# Mutations in a nanobody designed against a Kazal-like domain-containing protein

The target is a Kazal-like domain-containing protein.

Target sequence: MSRAPVAEGGMCGGIAGFQCGEGLSCVMPAGACKTVADASGICRKRPQACTMDYRPVCGCDGKTYGNACSAAGQGVSVAHEGECKAS

Starting nanobody, numbered sequentially along the chain: QVQLVESGGGLVQPGGSLRLSCAASGFTFKFYNAAWFRQAPGKEREGVSWLFWLFNKTTYVDSVKDRFTISRHNANNTVYLQMNMLKPEDTAIYYCAASDSYDLGIGEGEYDYWGQGTQVTVSS

The two are predicted to dock like this:
């Protein structure tokens, strides 16, 4: 059994775990990866270029990104605004 | 197909209130920045109010702060602009706009989707 990848604008994630097609990422509300089981989102094109503005966000992968665009360019959903906590 | 449809404009006396609506189809405002712009006769279109989707931040041009409130209602996929204490200088065509950007862009060039506009007239 194989599932066709979800096109731009389609629903991703959820209980069924729908995956986005090539060059897309599953965009979710900020913090969904930490607070919502089986979170769902929409498939959106990854940005290819971002500004150099430093408005950091913490990615769901635990890494700090210089801005939300940069996290999206790596296909990473945002956990929260600001740098990740130092551990 | 993406559509934005504004409504709620009209004629109101100074000091009055109006609530503009922007209903979206073809996408969900939950994941899009929303903005209201306005254009008065003989003037350039200017930004009025912005709602940035990622962290639900709002901002306003100084001239409407504390009088206008932007809000998003995901259940009906609609963005509103509550306009209180209206002044004659608020007279303009008001446009709803949307962007799928992750940035906090406020310029009209940051917005790809636009409604047709709704007229607001503040006059005695």
């Amino acid at each position: 059994m194989s599932r066709a990848p979800v096109a731009e604008g389609g629903m991703c994630g959820g209980i069924a775990g729908f995956q986005c097609g090539e060059g897309l990422s599953c965009v979710m509300p900020a913090g969904a990866c930490k607070t919502v089981a089986d979170a769902s989102g929409i498939c959106r094109k990854r940005p290819q270029a971002c500004t150099m503005d430093y408005r950091p966000v913490c990615g769901c992968d635990g890494k700090t990104y210089g801005n939300a665009c940069s996290a999206a360019g790596q296909g990473v959903s945002v956990a929260h605004e600001g740098e990740c906590k130092a551990s | 197909q993406v559509q934005l449809v504004e409504s709620g404009g009209g004629l109101v006396q100074p000091g009055g209130s109006l609530r503009l609506s922007c209903a979206a189809s073809g996408f969900t405002f939950k994941f899009y920045n929303a903005a209201w712009f306005r254009q008065a006769p003989g003037k350039e279109r200017e930004g009025v109010s912005w709602l940035f989707w990622l962290f639900n931040k709002t901002t306003y041009v100084d001239s409407v702060k504390d009088r206008f409130t932007i809000s998003r209602h995901n259940a009906n996929n609609t963005v509103y602009l509550q306009m209180n204490m209206l002044k004659p200088e608020d007279t303009a065509i008001y446009y709803c706009a949307a962007s799928d950007s992750y940035d906090l862009g406020i310029g009209e060039g940051e917005y790809d989707y636009w409604g047709q506009g709704t007229q607001v007239t503040v006059s005695s």

All structures and effects on binding described here are computed predictions, not laboratory measurements.

## 1. Tyr32Phe + Lys57Tyr

Tyr32Phe + Lys57Tyr leaves predicted affinity essentially unchanged, so the starting nanobody remains the running best. In CDR1, Tyr32 only grazes target Ile42 and Arg44, and Phe32 grazes Arg44 alone. In CDR2, Lys57 forms a salt bridge with target Glu81, whereas Tyr57 hydrogen-bonds to it and packs against it, apparently an even exchange.

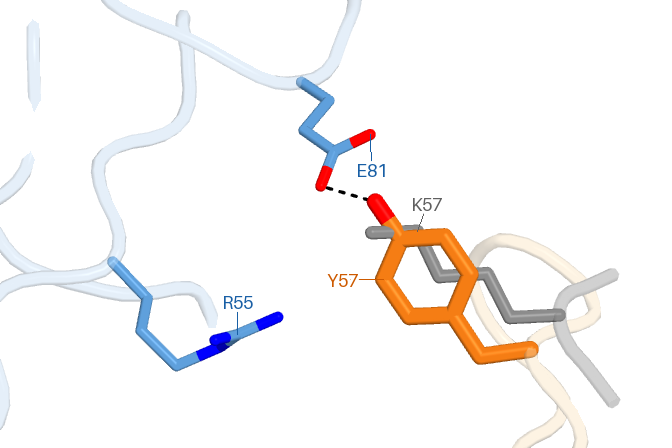
Lys57Tyr is shown with the old side chain in gray, the new one in orange, and target Arg55 and Glu81 in blue. Throughout, dashed lines are the polar contacts of just the one model drawn; some don't hold up in repeat predictions, and the text doesn't count them.

## 2. Tyr32Ser + Trp53Ala

With Tyr32Ser + Trp53Ala, the modelled interface deteriorates sharply. Trp53 of CDR2 rests against target Val27 in the running best, but the variant cannot be placed reliably. Removing two aromatic rings may cost both packing and loop support.

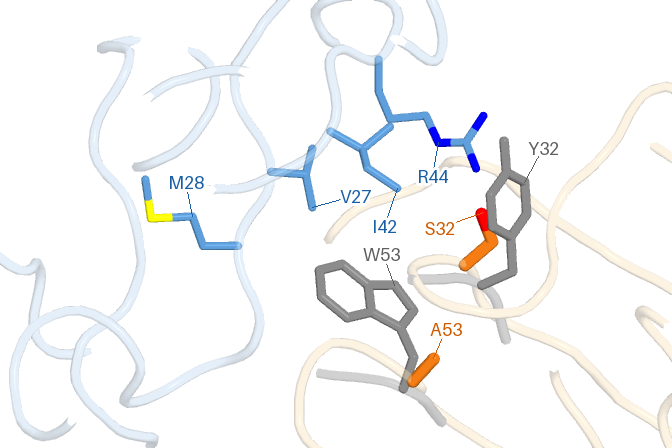
Trp53Ala and Tyr32Ser appear with target Val27, Met28, Ile42 and Arg44.

## 3. Phe31Asp + Tyr102Glu

Phe31Asp + Tyr102Glu is expected to reduce affinity greatly. Phe31 of CDR1 covers target Val27, Met28, Pro29 and Ile42, while Tyr102 of CDR3 lies against target Arg44, Ala68, Cys69 and Ala72. The variant has no dependable binding mode, plausibly because carboxylates are costly to bury against these largely nonpolar surfaces.

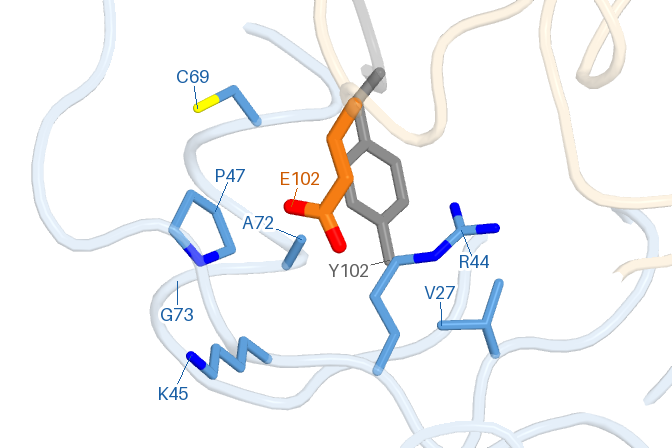
Tyr102Glu is overlaid on the earlier pose, near target Arg44, Pro47, Cys69 and Ala72.

## 4. Leu54Val + Phe55Gly

Leu54Val + Phe55Gly decreases predicted affinity steeply. Binder Leu54 touches target Val78, and Phe55 sits among target Ala30, Val57, Val78, His80 and Glu81. The variant's placement is uncertain, but glycine would leave this site empty and could loosen CDR2.

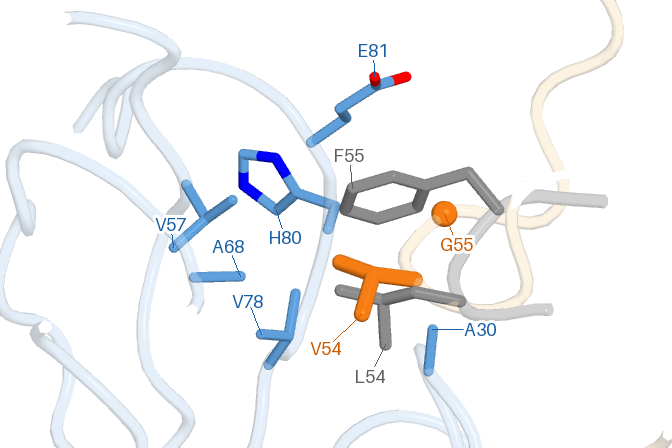
Phe55Gly and Leu54Val are drawn with target Ala30, Val57, Val78, His80 and Glu81.

## 5. Tyr32Trp + Phe55Leu

On introducing Tyr32Trp + Phe55Leu, the modelled interface deteriorates severely, and no trustworthy arrangement emerges. Leucine is hydrophobic but lacks the broad ring that Phe55 presents to target Val57 and His80. Tryptophan may also crowd binder position 32, although the two effects cannot be separated.

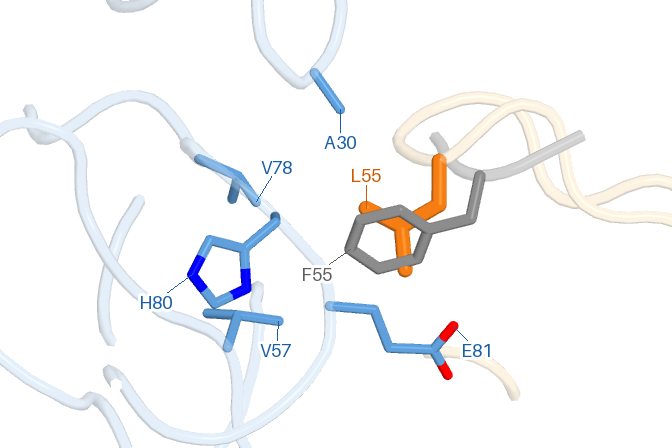
Phe55Leu is shown among target Ala30, Val57, Val78, His80 and Glu81.

## 6. Phe31Thr + Phe55Leu

Phe31Thr + Phe55Leu is expected to reduce affinity. Thr31 retains the backbone hydrogen bond to target Arg44 and contacts Ile42 and Arg44, but loses Val27, Met28 and Pro29. Leu55 reaches only target Val78 and Glu81. Neighbouring contacts rearrange, with binder Lys30 meeting target Ile42, for example, yet this apparently fails to compensate for the missing rings.

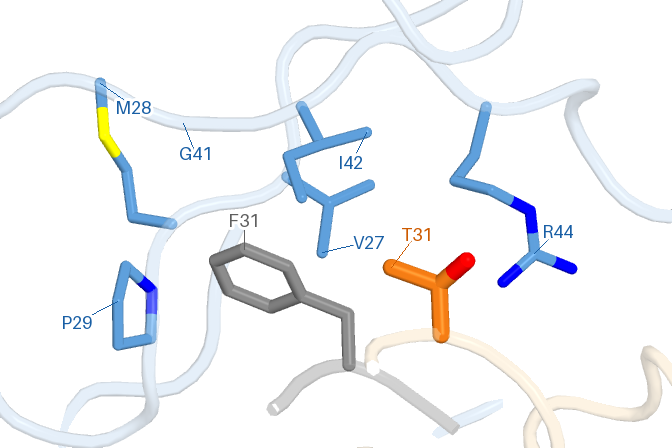
Phe31Thr appears beside target Val27, Met28, Pro29, Ile42 and Arg44.

## 7. Phe55Ala + Asp100Glu

For Phe55Ala + Asp100Glu, predicted affinity decreases greatly, and the complex is poorly defined. Alanine is probably too small for the site that Phe55 fills. Asp100 of CDR3 contacts target Arg44 and makes a backbone hydrogen bond to it, a fit that the longer glutamate might disturb.

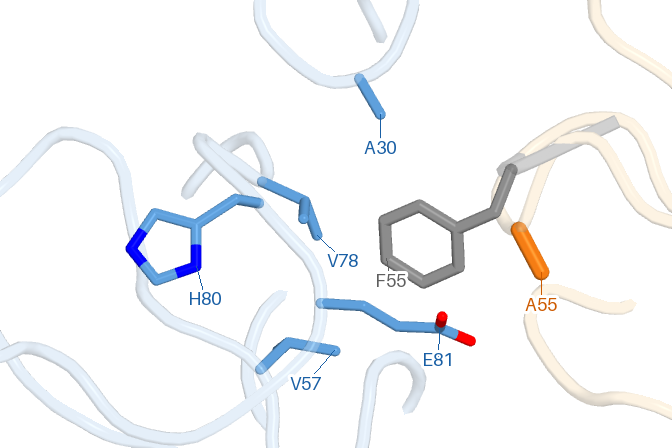
Phe55Ala is drawn with target Ala30, Val57, Val78, His80 and Glu81.

## 8. Leu54Pro

Leu54Pro improves the modelled interface, and this design becomes the running best. Binder position 54 moves from target Val78 to Ala68, which gains binder Trp53 as a partner and loses Tyr102. Binder Tyr32 now packs against target Ile42 and Arg44. Proline restricts the backbone and may hold CDR2 in a shape that seats nearby aromatic residues better.

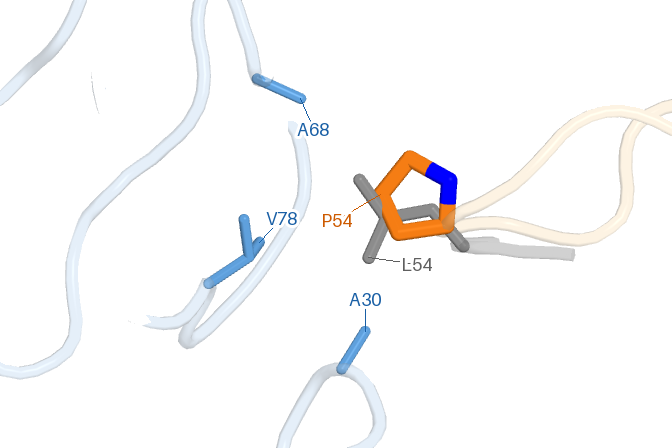
Leu54Pro is shown with target Ala30, Ala68 and Val78.

## 9. Lys57Asn

When Lys57Asn is added to the Pro54 design, predicted affinity decreases. The salt bridge to target Glu81 disappears, and the shorter, neutral asparagine finds no lasting partner. Binder Phe31 also loses target Met28. Since tyrosine is tolerated in design 1, reaching Glu81 may matter more than positive charge.

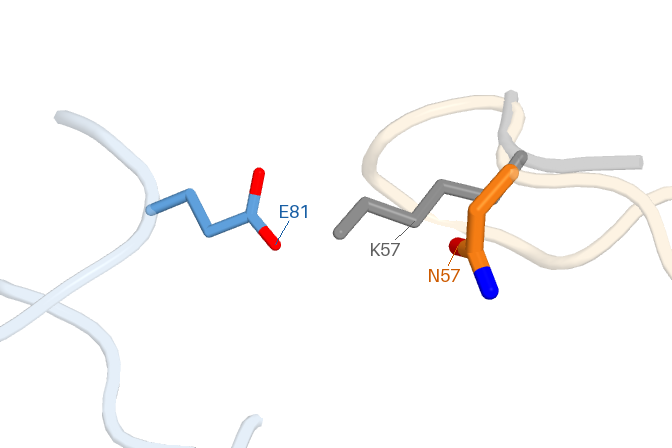
Lys57Asn appears with target Glu81.

## 10. Phe52Asp + Tyr102Phe

Phe52Asp + Tyr102Phe is expected to reduce affinity strongly. Phe52 has no persistent target contact, whereas Asp52 forms a salt bridge with target Arg55. Phe102 preserves the ring packing and adds target Val27, but loses the hydrogen bond that Tyr102 makes to the backbone of target Lys45 in the running best. Binder Asp103 gains one to the backbone of target Thr51. These contacts do not readily explain so large a loss.

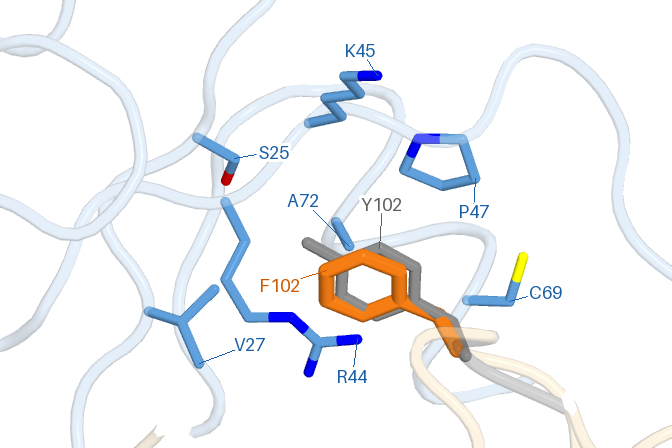
Tyr102Phe is drawn among target Val27, Arg44, Lys45, Pro47, Cys69 and Ala72.

## 11. Phe55Leu + Tyr102Leu

With Phe55Leu + Tyr102Leu, the modelled interface deteriorates greatly. No reliable complex is obtained. Leucine cannot reproduce the hydrogen bond from Tyr102 to target Lys45, and hydrophobicity alone seems insufficient at one or both aromatic sites.

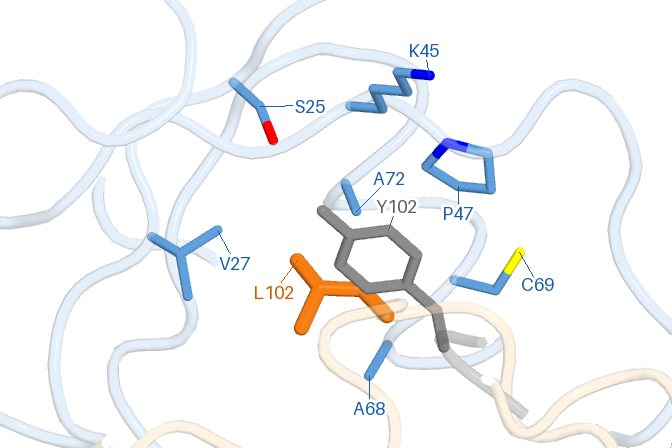
Tyr102Leu is shown near target Val27, Lys45, Pro47, Cys69 and Ala72.

## 12. Phe55Tyr + Tyr102Ile

Phe55Tyr + Tyr102Ile brings a large decrease in predicted affinity, leaving the binder's orientation unresolved. The added hydroxyl may fit poorly where Phe55 meets target Val57 and Val78. Alternatively, branched isoleucine may be a poor substitute for the flat ring against target Pro47 and Cys69.

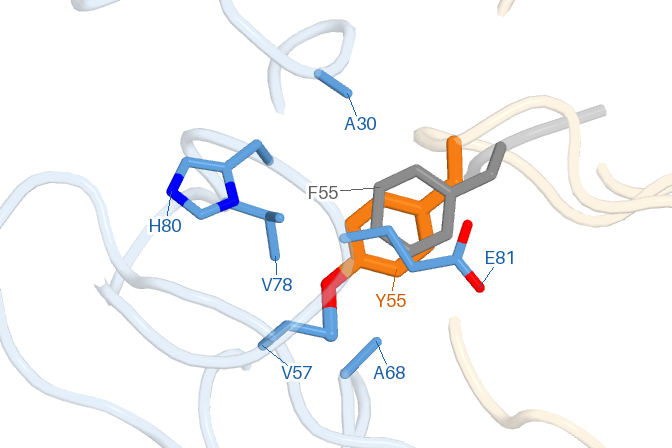
Phe55Tyr appears among target Ala30, Val57, Val78, His80 and Glu81.

## 13. Tyr102Arg + Leu104Val

Tyr102Arg + Leu104Val is expected to reduce affinity sharply, and its contacts cannot be assigned with confidence. Arginine would put a positive charge where the tyrosine meets target Arg44 and Lys45. Valine would shorten the reach of binder position 104, where leucine contacts target Arg55.

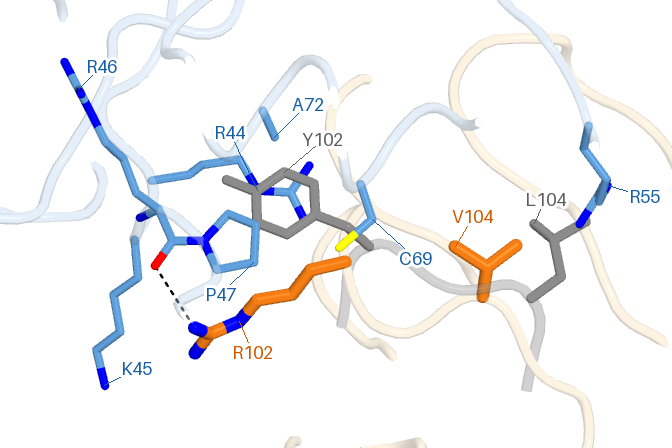
Tyr102Arg and Leu104Val are drawn with target Arg44, Lys45, Pro47, Arg55 and Cys69.

## 14. Lys30Arg + Leu104Arg

Lys30Arg + Leu104Arg increases predicted affinity, and both mutations join the running best. Arg30 packs against target Pro29, which Lys30 only brushes. Arg104 maintains the contact with target Arg55 despite their like charges, and binder Asp103 gains a hydrogen bond to the backbone of target Thr51. The gains may outweigh any repulsion, but neither mutation can be credited alone.

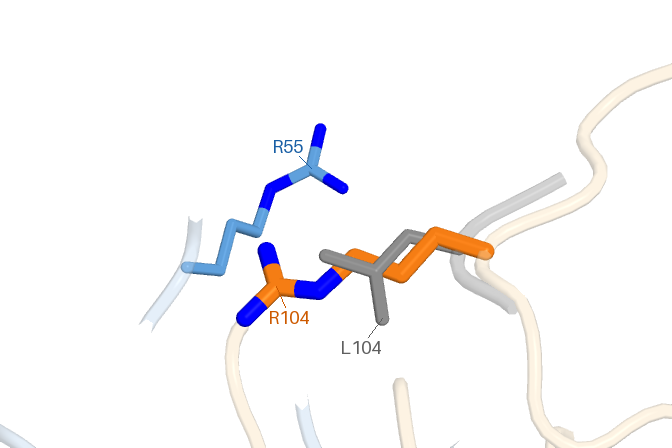
Leu104Arg is shown beside target Arg55.

## 15. Ser101Gln + Gly105Leu

Ser101Gln + Gly105Leu is expected to enhance affinity and is carried into the running best. Gln101, like serine, only skims target Arg44, while Leu105 makes marginal contact with target Thr51 where glycine has no stable partner. Binder Asp100 gains a salt bridge with target Lys45, suggesting an indirect benefit through the shape of CDR3.

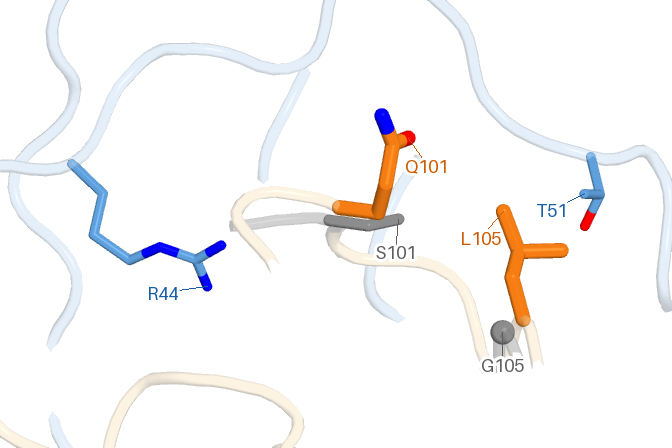
Ser101Gln and Gly105Leu appear with target Arg44 and Thr51.

## 16. Phe31Asp + Asp103Pro

With Phe31Asp + Asp103Pro, predicted affinity decreases drastically, and no binding mode is well supported. Asp31 again offers a charge to the nonpolar patch around target Val27. Binder Asp103 contacts target Cys50, Thr51 and Cys69 and hydrogen-bonds to both the backbone and side chain of Thr51. Proline, lacking a carboxylate and an amide hydrogen, probably cannot sustain this network.

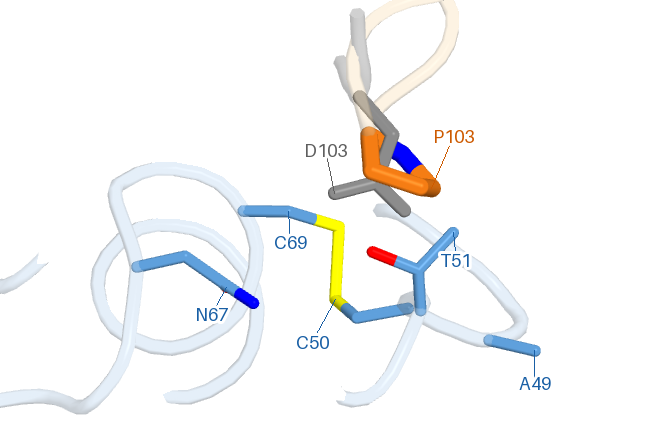
Asp103Pro is overlaid on the earlier pose, near target Ala49, Cys50, Thr51, Asn67 and Cys69.

## Overall best and target preferences

Design 15 is the overall best, carrying Lys30Arg + Leu54Pro + Ser101Gln + Leu104Arg + Gly105Leu. Its interface is modelled with confidence and improves greatly on that of the starting nanobody.

Final sequence: QVQLVESGGGLVQPGGSLRLSCAASGFTFRFYNAAWFRQAPGKEREGVSWLFWPFNKTTYVDSVKDRFTISRHNANNTVYLQMNMLKPEDTAIYYCAASDQYDRLIGEGEYDYWGQGTQVTVSS

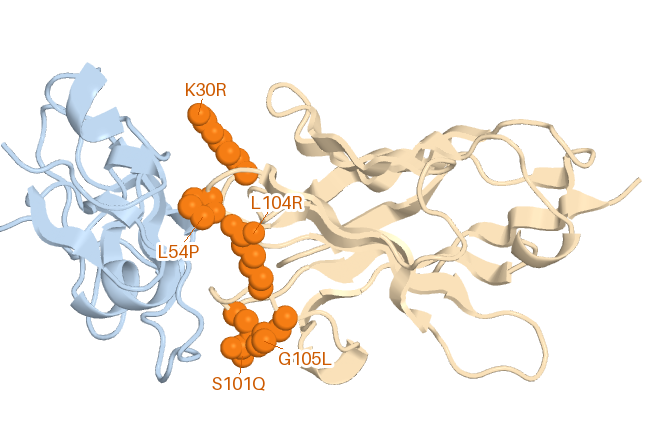
The final complex is shown with the target in pale blue, the binder in pale orange and the mutated side chains as orange spheres.

The predictions favor an aromatic anchor in each binder loop: Phe31 on target Val27, Met28, Pro29 and Ile42; Phe55 among target Val57, Val78 and His80; and Tyr102 against target Arg44, Pro47, Cys69 and Ala72, with a hydrogen bond to the Lys45 backbone. Binder Tyr32 and Trp53 extend this packing, and proline is preferred to leucine at position 54.

Around these anchors, the models favor a side chain at binder position 57 that reaches target Glu81, such as lysine or tyrosine, and aspartates at 100 and 103 for target Lys45 and Thr51. The binder pairs Arg30 with Arg104 and Gln101 with Leu105 add further predicted affinity.

The predictions argue against shrinking the anchors or giving them a charge. Every design that alters one fares worse, although each carries two mutations, so individual requirements remain inferences. The modelled gains all come from adjusting nearby residues while the anchors stay intact.